# Mutating an antibody Fv against a clostridial nucleotidyl transferase domain

The target is a polymerase nucleotidyl transferase domain-containing protein from Clostridia.

Target sequence: MAGTTAQERLTSVLRDFKRGVEEIYGHRLKRIVLYGSHARGDAREDSDVDILLILGDPVNSADERAKLSELILELCLEHDVVLSVLPIGESTYATGKQPFLRNVRREGVVVA

Starting Fv, numbered sequentially along each chain: VH: QVQLVESGGGVVQPGRSLRLSCAASGFTFSDYAMHWVRQAPGKGLEWVAIIRRRENQKYYADSVKGRFTISRDNSKNTLHLQMNSLRAEDTAIYYCARNGSYSSDGSSAARFEVWGQGTTVTVSS VL: QSVLTQPPSVSEAPRQRVTISCSGSSSNDGFRRVNWYQQFPGKAPKLLIYYNDKRASGVSDRFSGSKSGTSASLAISGLQSEDEAYYYCAAIDVSQRGFVFGGGTKLTVL

A model of the two together, with the target as the first chain:
């Protein structure tokens, strides 16, 4: 089942997202992590693509979402997906102890 | 054979409503986002609306937002456009269009790959 | 509001090459994928080019697309009388959360 429509869509959206955030952030881009059902391998066809975007500090979530909004919308329309992006600071990702962050570090798939 | 067939066009007075339908065949309808695109007499193409594979993911051109509703019935392989508060500038041929397929080259699906032949809506007093 | 600008008309002699331009706004920072459509009078549009430069199935290699910055081009080589039609570019319009067409270009083969 390699190369299914769902897997091809996931690969394409992640490639385009990576390129887009590299252009927006440059050296501030530290890591891109896929999490949620797509990372676990139990995604449905219509599951959200959940992304944790690790950026150089400082990070204000609202400001970063504003910078990303056009990229996210374009990719959602281009690839027919729901793309959910959570920006966080590098120090928060490295040292955060919240259950969510522990789960992402354990189960996430590093894209870049 | 992939086919889209529109119906429901006609002549109506301004302020009235009309419902267009598009019957799809020859492909798995539920796998594709669907569009309406219109063309006024002697004018260019205008995108009207998209409904993505899930019915709750809909977007509209500014010119029709609040007046038109796109919907789909995947069990009947049909796409619909409910057009309320019709205006003279809504006079056009309305085309049903299917989004593109993904391919192994990783290109996007965002294109109008299959078109119906259109149905004509005339809004006049 | 995003706008795709095309010349209203172009003309060229048979067997020659013609290009049709499509210019977008700067808000299309490298992610706008331009598609091209051909329309004969009284007929539905037909997809020619997608993703800037990929030919749709069954489209002659006389048709090609390109994109540089906010500008895209459709080129038609070896012009034939049956190429006489309207040509439209289209792209995602983030301002509407949807799509936009250019105004269309009428190609006349002299």
């Amino acid at each position: 089942m390699a190369g299914t429509t769902a897997q091809e869509r996931l690969t394409s959206v992640l490639r385009d997202f990576k390129r887009g955030v590299e252009e927006i952030y440059g050296h501030r881009l530290k890591r891109i992590v896929l999490y949620g059902s797509h990372a676990r391998g139990d995604a449905r066809e219509d599951s959200d693509v959940d992304i944790l975007l690790i950026l150089g500090d400082p990070v204000n979530s609202a400001d970063e979402r504003a910078k990303l909004s056009e990229l996210i919308l374009e990719l959602c329309l281009e690839h027919d997906v729901v793309l959910s992006v959570l920006p966080i600071g590098e120090s928060t990702y490295a040292t955060g102890k919240q259950p969510f962050l522990r789960n992402v570090r354990r189960e996430g798939v590093v894209v870049a | 054979q992939v086919q889209l067939v529109e119906s429901g066009g006609g002549v109506v007075q301004p302020g009235r409503s009309l419902r267009l339908s598009c019957a799809a065949s020859g492909f798995t309808f539920s796998d594709y986002a669907m569009h309406w695109v219109r063309q006024a007499p002697g004018k260019g193409l205008e995108w009207v609306a998209i409904i993505r594979r899930r019915e709750n993911q809909k977007y509209y051109a500014d010119s029709v937002k609040g007046r038109f509703t796109i919907s789909r019935d995947n069990s009947k392989n049909t796409l619909h456009l409910q057009m309320n508060s019709l205006r003279a500038e809504d006079t056009a041929i309305y085309y049903c269009a299917r989004n593109g397929s993904y391919s192994s080259d990783g290109s996007s699906a965002a294109r109008f790959e299959v078109w119906g032949q259109g149905t004509t809506v005339t809004v006049s007093s | 509001q995003s706008v795709l600008t095309q010349p209203p008309s172009v003309s060229e002699a048979p067997r020659q090459r013609v290009t049709i331009s499509c210019s977008g706004s700067s808000s299309n920072d490298g992610f706008r994928r331009v598609n091209w459509y051909q329309q004969f009078p009284g007929k539905a549009p037909k997809l020619l080019i997608y993703y800037n430069d990929k030919r749709a199935s069954g489209v002659s290699d006389r048709f090609s697309g390109s994109k540089s910055g906010t500008s895209a081009s459709l080129a038609i080589s070896g012009l034939q009388s049956e190429d006489e039609a309207y040509y439209y570019c289209a792209a995602i319009d983030v301002s509407q959360r949807g799509f936009v067409f250019g105004g269309g270009t009428k190609l006349t083969v002299l």

Every structure and binding outcome here is computed, and none is measured.

## Round 1: VL V94N

VL V94, in CDR-L3, rests against the target's helical residues E70 and E74. What happens with a polar asparagine?

Prediction: Computed binding goes down, so the starting design remains the reference. N94 still touches E70 and hydrogen-bonds to E74, but that bond probably does not repay the loss of valine's nonpolar packing.

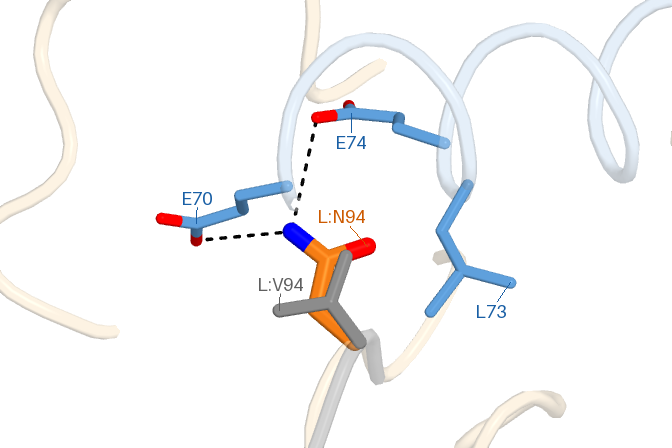
VL V94N near target E70, L73 and E74, with the old side chain gray, the new one orange and target residues blue. Throughout, dashed lines are the polar contacts of just the one model drawn; the discussion ignores those that don't recur across predictions.

## Round 2: VH S108I

VH S108, in CDR-H3, lies against target E78. How does isoleucine fare there?

Prediction: The mutant scores far below the reference. No reliable pose emerges; a branched, nonpolar side chain may crowd this polar spot.

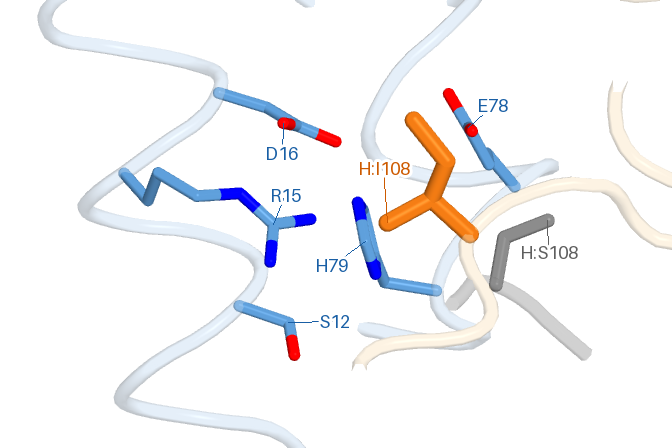
VH S108I overlaid on the reference pose, near target R15, D16 and E78.

## Round 3: VH A110Y

VH A110 touches target E78, and their backbones share a hydrogen bond. Is there room for tyrosine?

Prediction: Computed binding drops sharply, leaving no trustworthy pose. The ring probably prevents the close approach that backbone pairing requires.

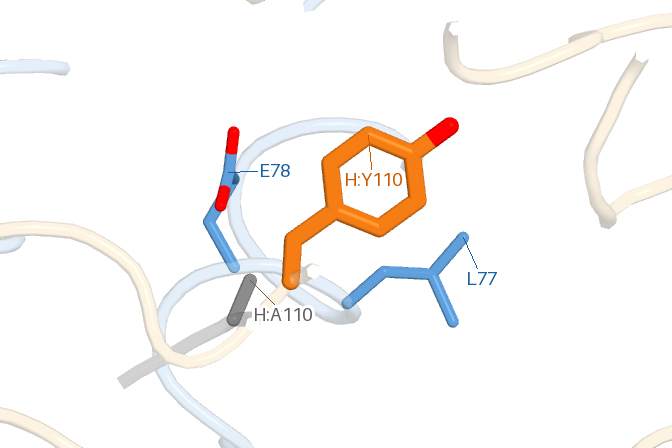
VH A110Y beside target L77 and E78.

## Round 4: VH G106W

The backbone of VH G106 hydrogen-bonds to target S12 and R15. What does tryptophan do here?

Prediction: Predicted binding is much weaker, and the complex cannot be placed with confidence. The loop may need glycine's small size or flexibility to lie against the helix.

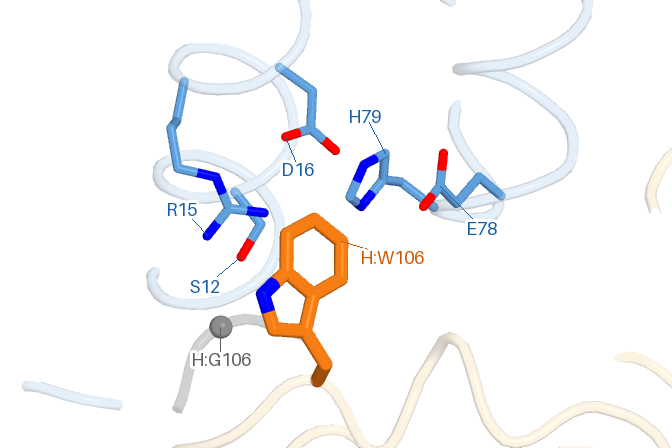
VH G106W overlaid on the reference pose, near target S12, R15 and D16.

## Round 5: VH S108R

Does arginine suit the place where VH S108 meets target E78?

Prediction: This design scores below the reference. R108 keeps the E78 contact and forms a salt bridge with target D16, but approaches the target's positive R15 and R19. Elsewhere, several contacts disappear, including VH Y59 with target L77. Flexible arginine seems easier to accommodate than isoleucine, yet both results suggest a preference for something small.

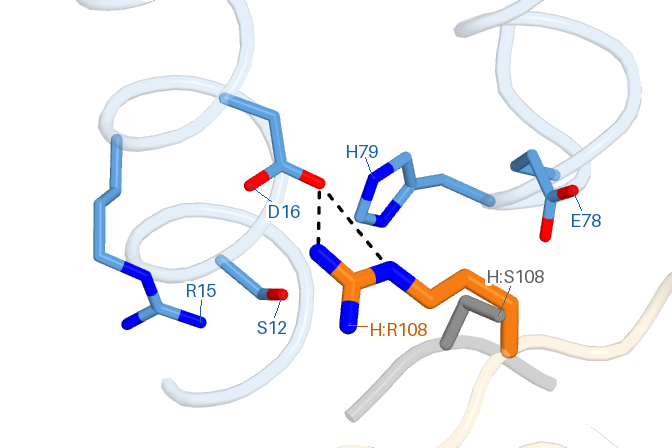
VH S108R among target R15, D16 and E78.

## Round 6: VL I92V

VL I92, in CDR-L3, sits against target E74, L77 and E78. Does shortening it to valine matter?

Prediction: Computed binding is essentially unchanged, and the reference keeps isoleucine. Valine reaches the same residues, so the extra carbon appears dispensable.

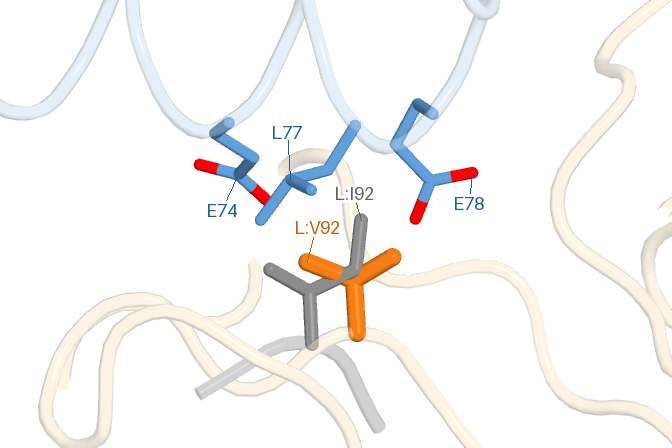
VL I92V against target E74, L77 and E78.

## Round 7: VL S27R

VL S27, in CDR-L1, has no lasting contact with the target. What does a positive charge change?

Prediction: The mutant scores about level with the reference and is not kept. Arginine finds no steady partner either.

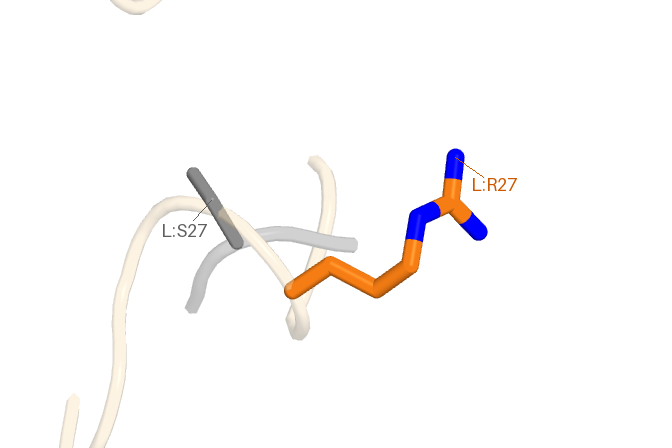
VL S27R, with the reference overlaid on the new pose and no target residue close enough to draw.

## Round 8: VH Y102R

VH Y102, in CDR-H3, packs against target R9 and H79 and hydrogen-bonds to the backbone and side chain of H79. Can arginine take its place?

Prediction: Predicted binding is far weaker, with no dependable pose. Losing the ring and placing a positive charge near target R9 could both contribute.

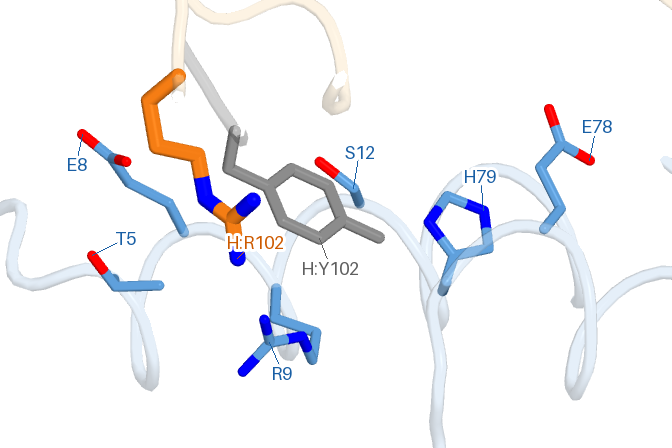
VH Y102R overlaid on the reference pose, near target R9 and H79.

## Round 9: VL S27D

What about a negative charge at VL S27, which lies clear of the target?

Prediction: Computed binding holds about steady, and the reference stands. Aspartate also makes no lasting contact, so this position is probably too distant for either charge to matter.

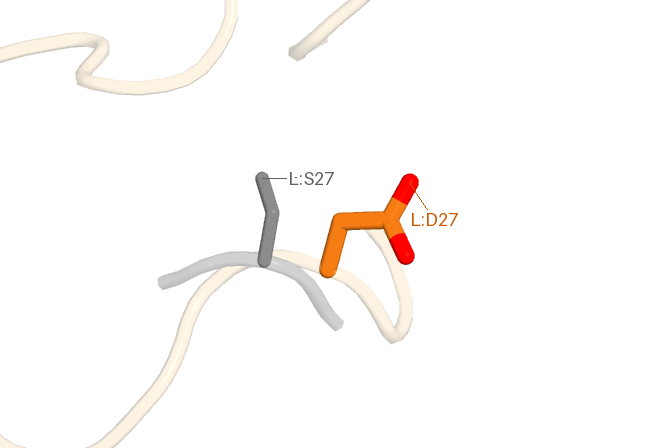
VL S27D, with no target residue close enough to draw.

## Round 10: VH S107N

VH S107, in CDR-H3, does not consistently touch the target. What comes of asparagine?

Prediction: Computed binding goes up, and this design becomes the reference. N107 hydrogen-bonds to target R15 and, through its backbone, to H79. VH Y102 gains packing against target T5 and E8, while VH S108 bonds to the target's E78 backbone. Better seating of the loop may outweigh the losses, which include the salt bridge between VL R33 and target E78.

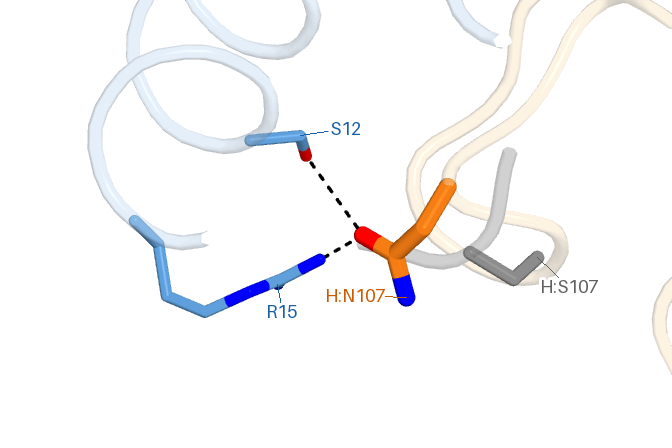
VH S107N near target S12 and R15.

## Round 11: VL D29K

VL D29, in CDR-L1, has no steady target partner. Does reversing its charge make a difference?

Prediction: The design scores much like the reference, so D29 stays. Lysine only grazes target E74, apparently too lightly to count.

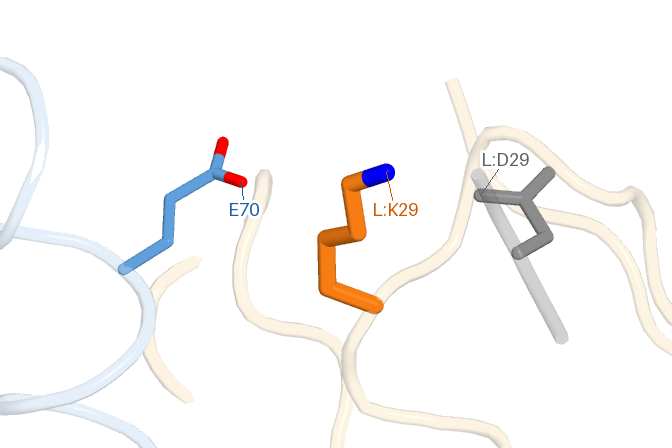
VL D29K near target E70, with the reference overlaid on the new pose.

## Round 12: VL F99L

VL F99, in CDR-L3, leans on target L77. Will leucine serve as well?

Prediction: The mutant falls far below the reference and yields no convincing pose. Leucine is also hydrophobic, so the ring's size and shape probably matter, either for covering L77 or for supporting the neighboring loops.

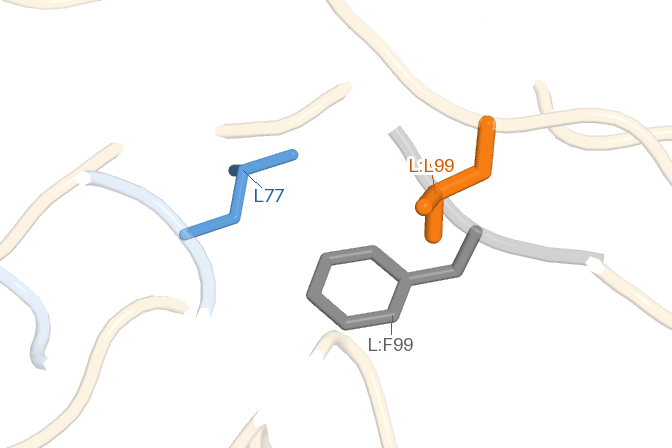
VL F99L beside target L77.

## Round 13: VH R52M

VH R52, in CDR-H2, forms a salt bridge with target D80, touches C76 and hydrogen-bonds to the backbones of C76 and V81. How does uncharged methionine compare?

Prediction: Predicted binding is stronger, and the mutation joins VH S107N in the reference. M52 packs against target L77 and D80. VH R53, already paired with D80 in the starting design, adds a backbone hydrogen bond to it, and VL R33 regains its bridge to target E78. Nonpolar packing may be worth more here than a partly buried charge.

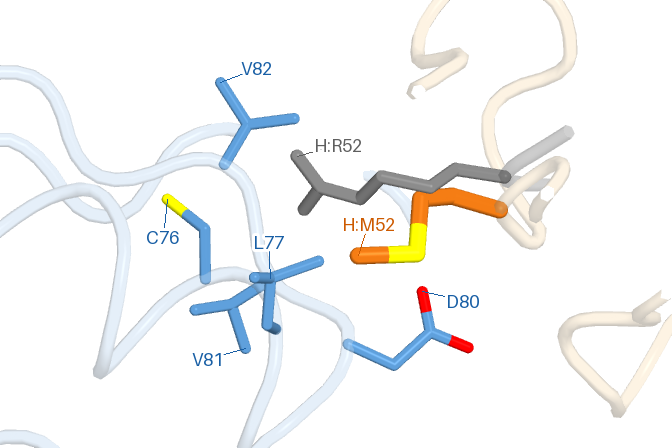
VH R52M near target C76, L77, D80 and V81.

## Round 14: VL R33Y

VL R33, in CDR-L1, makes salt bridges with target D16 and E78. What follows from swapping it for tyrosine?

Prediction: Computed binding goes down, and the reference keeps arginine. The Fv adopts a different pose, where Y33 hydrogen-bonds to the backbones of target D46 and S47 and touches D46, D80, V81 and V82. The lost salt bridges likely helped set the original orientation.

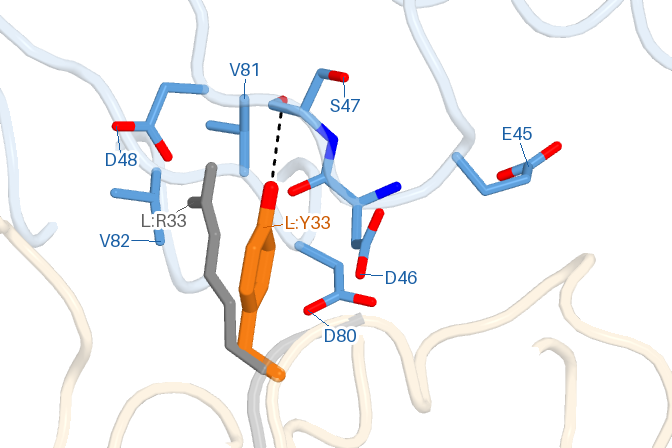
VL R33Y near target D46, S47, D80 and V82, with the reference overlaid on the new pose.

## Round 15: VH A33G

VH A33, in CDR-H1, hydrogen-bonds to target D80 through its backbone. What does removing its methyl group do?

Prediction: This design scores above the reference and replaces it. G33 keeps the bond, while VH R53 gains contact with target R9 and VH A109 with target H79. The freed space may let the loops settle closer, though the contacts do not establish this.

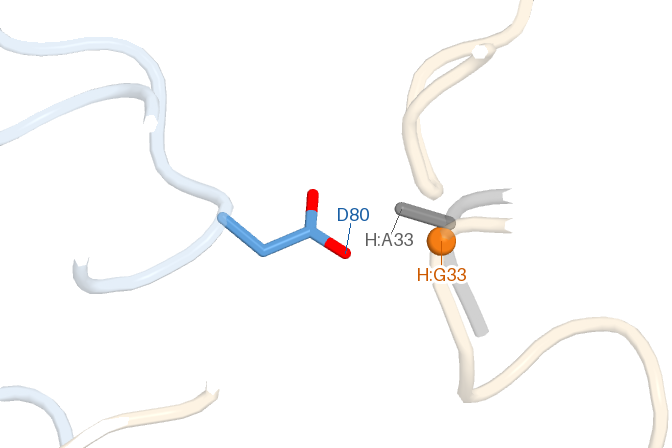
VH A33G beside target D80.

## VH A33G/R52M/S107N

The best design overall carries these three mutations. Its predicted binding is much stronger than that of the starting Fv, and its interface is modelled with confidence.

Final sequence: VH: QVQLVESGGGVVQPGRSLRLSCAASGFTFSDYGMHWVRQAPGKGLEWVAIIMRRENQKYYADSVKGRFTISRDNSKNTLHLQMNSLRAEDTAIYYCARNGSYSSDGNSAARFEVWGQGTTVTVSS VL: QSVLTQPPSVSEAPRQRVTISCSGSSSNDGFRRVNWYQQFPGKAPKLLIYYNDKRASGVSDRFSGSKSGTSASLAISGLQSEDEAYYYCAAIDVSQRGFVFGGGTKLTVL

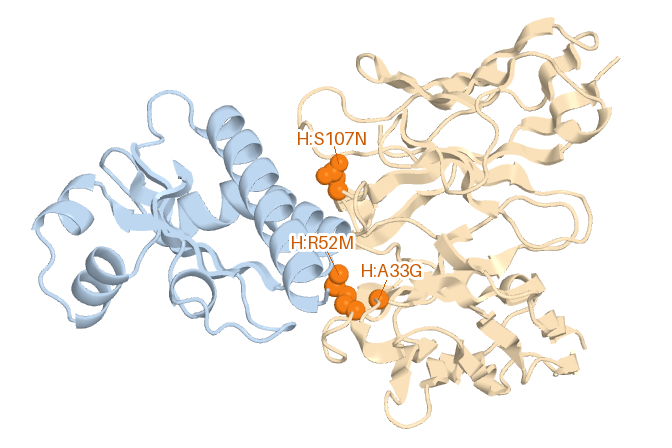
The whole final complex, with the target pale blue, the binder pale orange and the mutated side chains as orange spheres.

## What the predictions favor

The interface centers on target L77 through D80. Around L77, the predictions favor hydrophobic side chains: phenylalanine at VL 99, isoleucine or valine at VL 92, and methionine at VH 52, although the final model shows M52 packing only against D80. Nearby, valine is preferred to asparagine at VL 94.

Target E78 pairs with the backbone of VH A109 and A110, and small residues are favored at VH 106, 108 and 110. Tyrosine at VH 102 covers target R9 and H79. Asparagine is favored at VH 107, though its direct bonds do not persist in the final model.

Glycine at VH 33 offers its backbone to target D80. Arginines meet the target's acidic residues: VH R53 at D80, VH R54 at D48 and VL R33 at D16.

The predictions argue against bulk in the small CDR-H3 positions, added positive charge near target R9, R15 or R19, and replacing VH Y102, VL F99 or VL R33. Changing the charge at VL 27 or 29 offers little.